The binder, a nanobody, covered a face of small ubiquitin-related modifier (SUMO) made up of β-strands and their adjoining loops, where charged side chains lay among glycines and hydrophobic residues.

Target sequence: MAEEKKSDEHINLKVTGQDGSVVHFKIKKNTPLRKLMSAYCERTGVKMGSMRFRFDGQPINETDTPSQLDMEDGDAIDVFQQQTGGHFKYFMKS

Starting nanobody: DVQLQESGGGLVQAGGSLRLSCAASGSVSSFREMGWWRQAPGKEREFVARIKKNGDTMLADSVKGRFTISIDSAENTLALQMNRLKPEDTAVYYCFALKNQKYWGQGTQVTVSS

Predicted complex (target, then binder):
Amino acid sequence: MAEEKKSDEHINLKVTGQDGSVVHFKIKKNTPLRKLMSAYCERTGVKMGSMRFRFDGQPINETDTPSQLDMEDGDAIDVFQQQTGGHFKYFMKS
Amino acid sequence: DVQLQESGGGLVQAGGSLRLSCAASGSVSSFREMGWWRQAPGKEREFVARIKKNGDTMLADSVKGRFTISIDSAENTLALQMNRLKPEDTAVYYCFALKNQKYWGQGTQVTVSS
């Protein structure tokens, strides 16, 4: 019996802000990333929906899982402020 | 602490090529991932390409077929070969490296004139 992913039950992901900040999360590979996104917003005091999350430049949907996106332990998710009707002048340097 | 320094930017006519380099103060083999983002004036910054420690690459759709990302372990540098450049590629290009956190370079300007 093969338990290919049992030893990798959780993976560590980094959520990197545009100011260089990093928030670490430990999440199961089959858990919807909505859980990570909502936890990030709660911890940083922003509203869910005010931020965009991207992996390798691609938008992350709330129902995506780390397994579906081929995320590995130590991977980084990039977070951006949602630009709807406003201006975004954030620079990637701290 | 990791420091990154980009070089190789400049002014080039459309259809031309440039090769960007990113020198790292730490060994490139110590990073899980390295890559490039770019930002044009008044625009949101945009993913360009990344390469993982195991050699896997990912490029943005807008540059696939024109840009190539590579690591030269002997020179301890990350490179971005940019071919068939378009005015839309005009931007400041930033190198990044991922380890315990994401480190960024200072940026190098690429300007493509029509």

All structures were predicted, and every outcome was computed from their interfaces rather than measured. Each variant was made from, and compared with, the best design so far, called the incumbent. Numbering is sequential along each chain and follows no antibody scheme.

The first variant changed Met58 to Gln in CDR2, where the methionine had rested against target Asp56. The predicted verdict was an impaired binder, and the starting design stayed the incumbent. The variant could not be placed reliably on the target, so the cause remained uncertain.

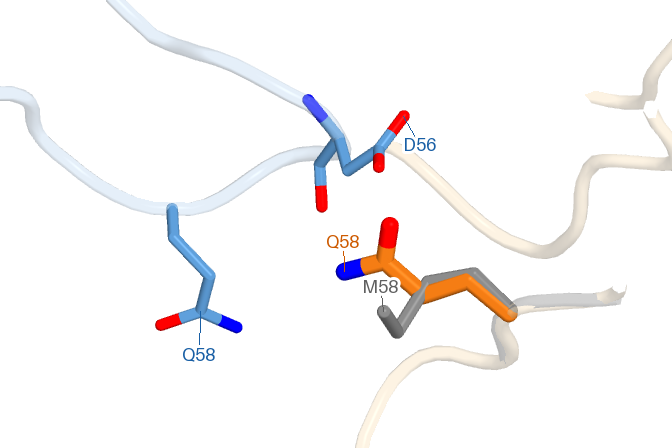
Met58 to Gln, laid onto the earlier design's pose near target Asp56 and Gln58, with the old side chain gray, the new one orange and target residues blue. These views use one predicted model apiece and draw its polar contacts as dashes; the text counts only contacts that most of the models share.

Ser29 to Leu altered a CDR1 residue that had no persistent contact with the target. The replacement lowered predicted affinity and was dropped. No dependable binding geometry emerged, and the contacts offered no explanation, although an effect on loop shape was possible.

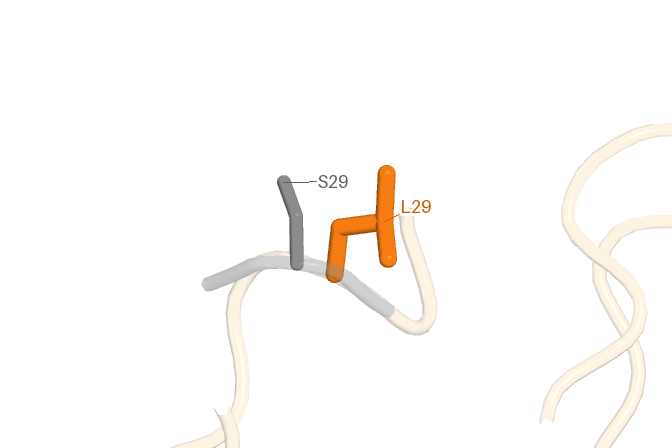
Ser29 to Leu, with no target residue close enough to be drawn.

Arg50 to Glu reversed a CDR2 charge that had formed a salt bridge with target Asp56. With glutamate in place, the modelled nanobody plausibly bound worse, and arginine stayed. The new contacts were unresolved, but an attraction had probably become a repulsion between carboxylates.

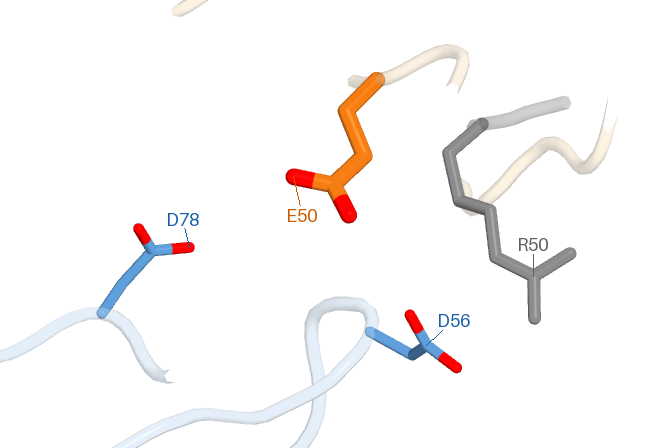
Arg50 to Glu, with target Asp56 and Asp78.

Gln101 to Tyr replaced a CDR3 residue that only grazed target Val22. With tyrosine, predicted binding improved, and the variant became the incumbent. The new residue lay against target Gly20 and Ser21, while binder Lys52 gained a salt bridge to target Glu72 and binder Lys102 met target Gly20. Glycine leaves the backbone exposed, which probably suited a broad side chain lying across it.

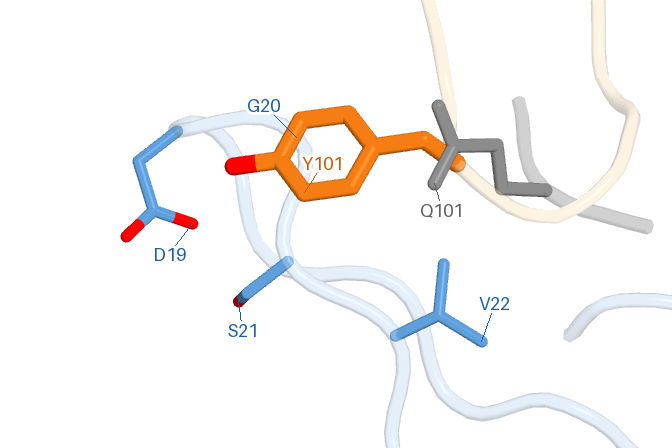
Gln101 to Tyr, with target Asp19, Gly20, Ser21 and Val22.

Lys102 to Gly changed the next CDR3 residue. The lysine had touched target Thr16 and Gly20, shared a backbone hydrogen bond with that glycine, and formed a salt bridge with target Asp78. The replacement was predicted to disfavor complex formation strongly and was set aside. No reliable complex was obtained; losing the charge pair and loosening the backbone could both have contributed.

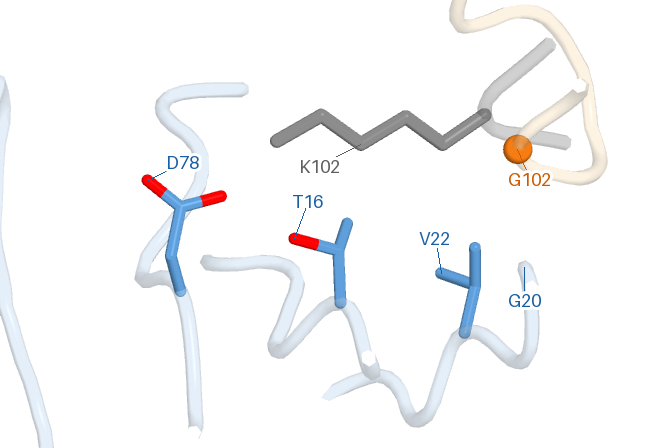
Lys102 to Gly, with target Thr16, Gly20, Val22 and Asp78.

In CDR1, Arg32 to His replaced a residue that touched target Gly74, hydrogen-bonded to the backbone there and at Asp73, and stood near the like charge of target Lys14. The computed verdict was a greatly improved binder, which became the incumbent. Histidine only brushed Lys14 in this model, so the gain probably owed more to relief of repulsion than to new contacts.

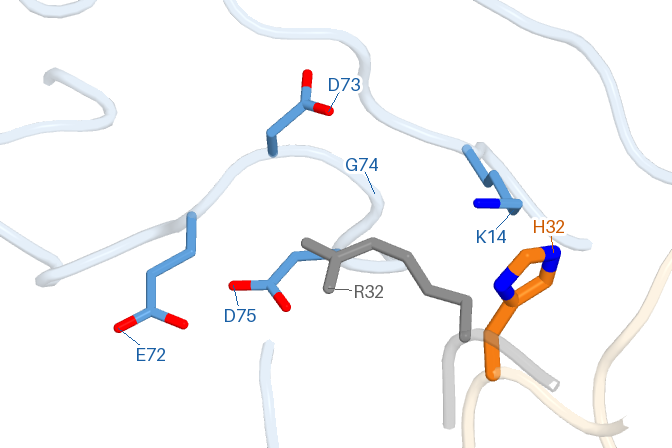
Arg32 to His, with target Lys14 and Glu72 through Asp75.

One variant combined Arg50 to Tyr with Tyr101 to Trp. The arginine had paired with target Asp56, while the tyrosine had covered target Gly20 and Ser21 and hydrogen-bonded to the backbone of Asp19. Together the replacements sharply lowered predicted affinity, and neither was kept. The bound arrangement was uncertain. Loss of the salt bridge would fit the earlier result at position 50, but the two effects could not be separated.

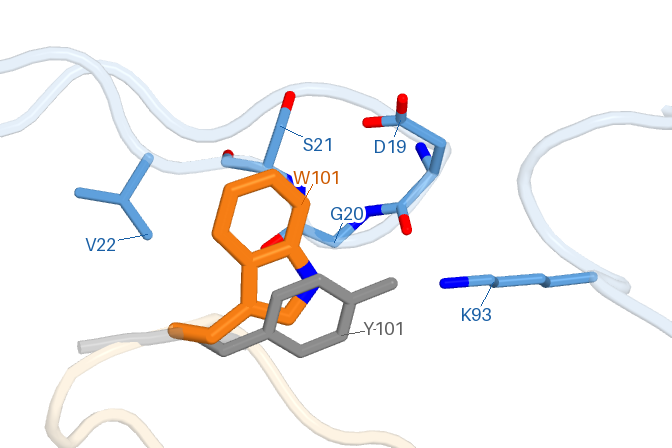
Tyr101 to Trp, laid onto the earlier design's pose, with target Asp19 through Val22 and Lys93.

Lys52 to Arg exchanged one cation for another in CDR2, where the lysine bridged target Glu72 and Asp75. With arginine in place, the nanobody was expected to bind far worse, and lysine stayed. Arginine kept only the Asp75 bridge, and the disappearance of a repulsion between binder Asp56 and target Glu72 did not compensate. Lysine's compact ammonium group apparently fitted between the two acids better.

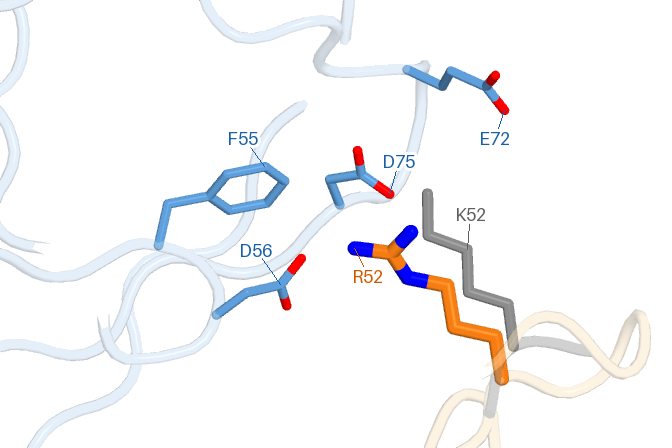
Lys52 to Arg, with target Phe55, Asp56, Glu72 and Asp75.

The binder's Asp56 to Lys, in CDR2, came together with Leu98 to Ile, in CDR3. The aspartate had sat near target Glu72, and the leucine against target Lys14. With both replacements, modelled binding improved, and both passed into the incumbent. Lys56 formed a salt bridge with Glu72, whereas Ile98 only skimmed target Lys14, Thr16 and Ala76. Binder Asn54 also gained a hydrogen bond to Glu72, and framework Arg45 reached target Phe80 and Phe88. Turning repulsion into attraction was a plausible reason, though neither replacement was tested alone.

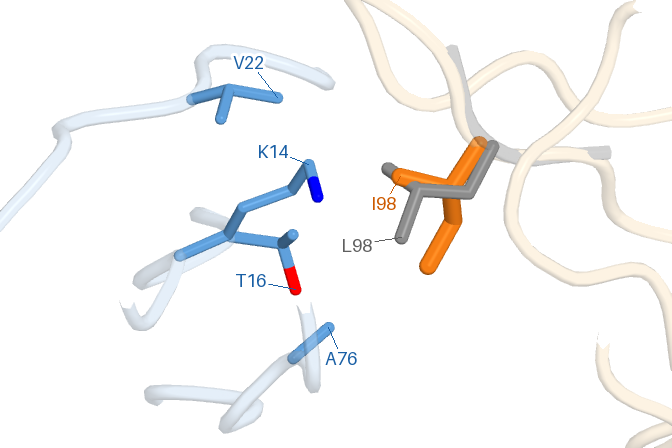
Leu98 to Ile, with target Lys14, Thr16, Val22 and Ala76.

His32 to Asp returned to CDR1, where the histidine now lay against target Lys14 and hydrogen-bonded to it. Predicted complex formation was essentially unaffected, and histidine stayed. Aspartate made a salt bridge with the same lysine, suggesting that either a neutral polar or an acidic partner could serve where arginine had fared poorly.

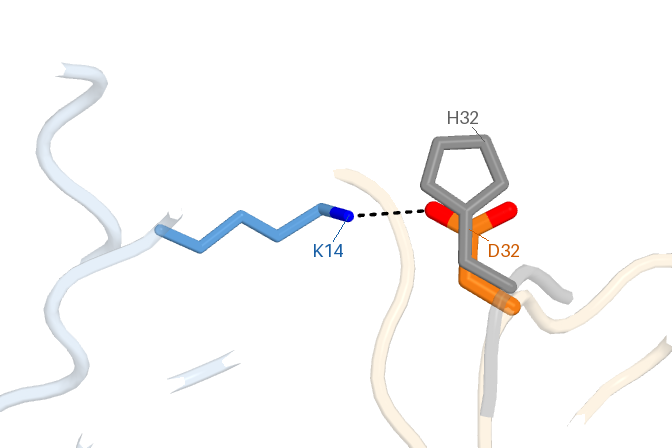
His32 to Asp, with target Lys14.

Tyr101 to Gly removed the ring that spanned target Gly20 and Ser21, along with the hydrogen bond to the Asp19 backbone. The predicted verdict was a severely impaired binder, and the incumbent stood. Glycine made only glancing contact with target Val22, and binder Arg45 lost target Phe80. The position seemed to need enough side chain to cover the target's backbone.

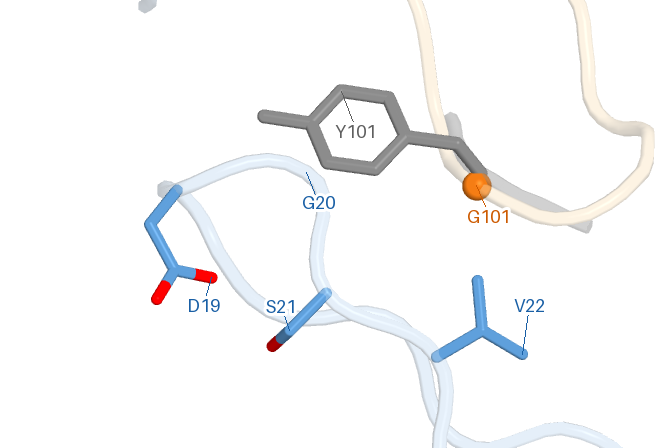
Tyr101 to Gly, with target Asp19 through Val22.

Met58 to Lys was paired with Tyr101 to His, changing the residues that met target Asp56 and the Asp19 to Ser21 stretch, respectively. The pair left predicted affinity about unchanged and was not adopted. Lysine still leaned on Asp56, without a salt bridge, and histidine lay on Gly20 and hydrogen-bonded to its backbone. Each may have been an adequate substitute, although opposing effects could have cancelled.

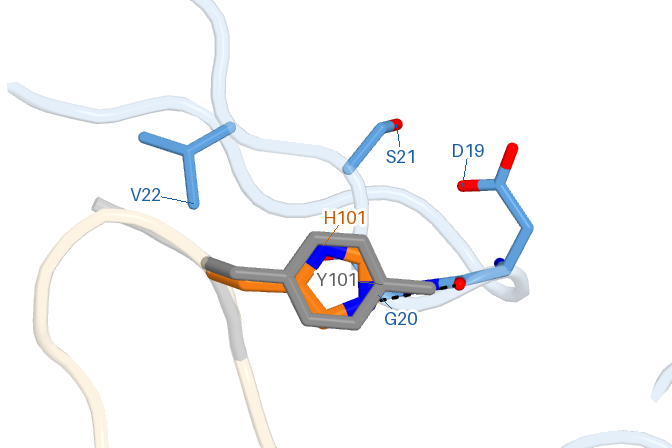
Tyr101 to His, with target Asp19 through Val22.

Lys52 to His put a shorter, largely neutral side chain where lysine had paired with target Glu72 and Asp75. With histidine in place, the modelled nanobody plausibly bound far worse, and lysine was retained. Histidine touched and hydrogen-bonded to Asp75, but both salt bridges vanished, as did the bond from binder Asn54 to Glu72. As with arginine, engaging just one acid appeared insufficient.

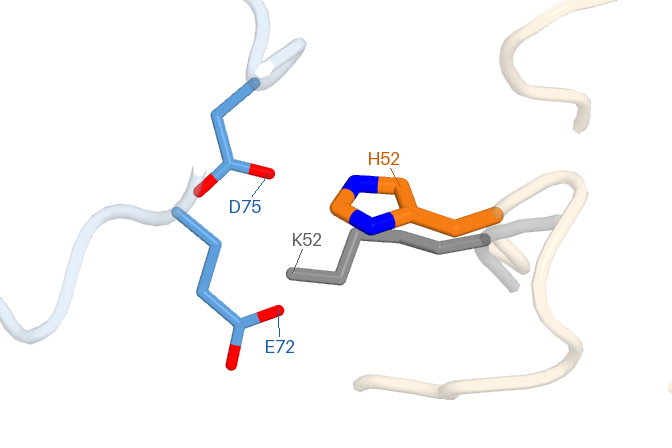
Lys52 to His, with target Glu72 and Asp75.

Glu33 to Gln neutralized a CDR1 carboxylate close to target Asp56. With glutamine, computed binding held roughly steady, and the incumbent remained. The new residue lightly touched target Ala76, while binder Arg45 lost target Phe88. The repulsion may have been mild, or its relief offset by the lost contact.

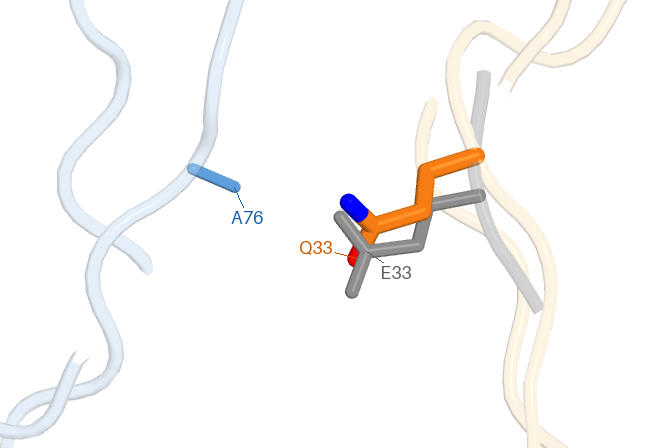
Glu33 to Gln, with target Ala76.

Tyr101 to Arg placed a long, charged side chain where the ring had met target Asp19, Gly20 and Ser21. It was predicted to leave complex formation much as before, and tyrosine stayed. Arginine preserved the hydrogen bond to the Asp19 backbone and the contact with Gly20, implying that these mattered more than aromaticity.

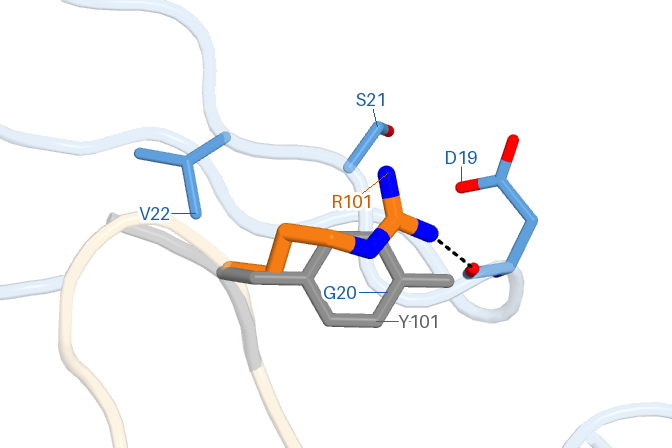
Tyr101 to Arg, with target Asp19 through Val22.

Met58 to Leu introduced a branched side chain where methionine lay against target Asp56. The computed verdict was an impaired binder, and methionine was kept. Leucine touched the same residue, so the contacts did not explain the loss. Branching alone could not account for this position either, since glutamine had also ranked lower.

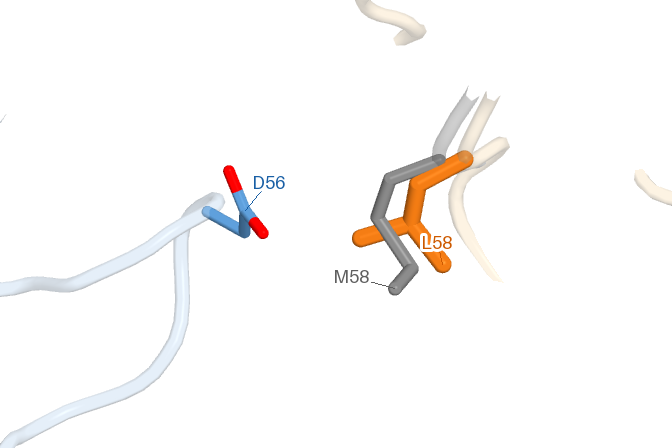
Met58 to Leu, with target Asp56.

Lys102 to Thr shortened the residue that touched target Thr16, bonded to the Gly20 backbone and paired with Asp78. The replacement was expected to disfavor complex formation strongly, and lysine remained. The variant's position on the target was unresolved. Because threonine and glycine both fared badly, loss of lysine's reach and charge seemed a better explanation than backbone flexibility alone.

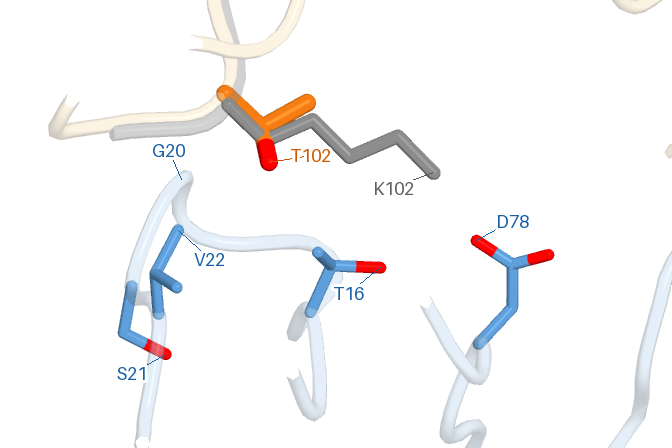
Lys102 to Thr, with target Thr16, Gly20, Ser21, Val22 and Asp78.

The best design overall carried Arg32 to His, Asp56 to Lys, Leu98 to Ile and Gln101 to Tyr. It ranked far above the start in predicted binding, and its interface was modelled with confidence.

Final nanobody: DVQLQESGGGLVQAGGSLRLSCAASGSVSSFHEMGWWRQAPGKEREFVARIKKNGKTMLADSVKGRFTISIDSAENTLALQMNRLKPEDTAVYYCFAIKNYKYWGQGTQVTVSS

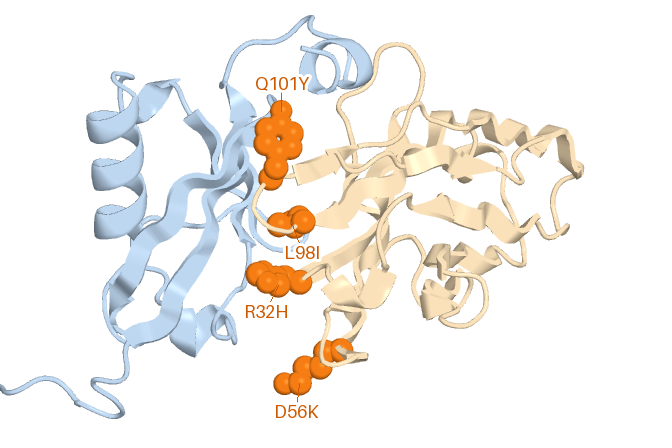
The whole final complex, with the target pale blue, the binder pale orange and the side chains that differ from the start as orange spheres.

The predictions favored a binder that met this target's acids with well-placed positive charges: Arg50 at target Asp56, Lys52 between Glu72 and Asp75, and Lys102 at Asp78. Binder Lys56 also paired with Glu72, though its benefit was seen only together with Ile98. Beside target Lys14, binder position 32 favored histidine or aspartate. Position 101 favored a substantial side chain, such as tyrosine or arginine, that could cover target Gly20 and hydrogen-bond to the nearby backbone.

The framework supplied a further set of modelled contacts, untested by replacement. Binder Trp37, Gln39, Arg45, Tyr94 and Trp104 together covered target Phe80, Phe88, Phe91 and Met92, binder Phe47 lay on target Asp56 and Gly57, and binder Glu44 paired with target Arg54. Within the binder, the predictions argued against arginine at 32, leucine at 29, glutamine or leucine at 58, glycine at 101, and any loss of the salt bridges at 50, 52 and 102, even through an exchange as conservative as Lys52 to Arg.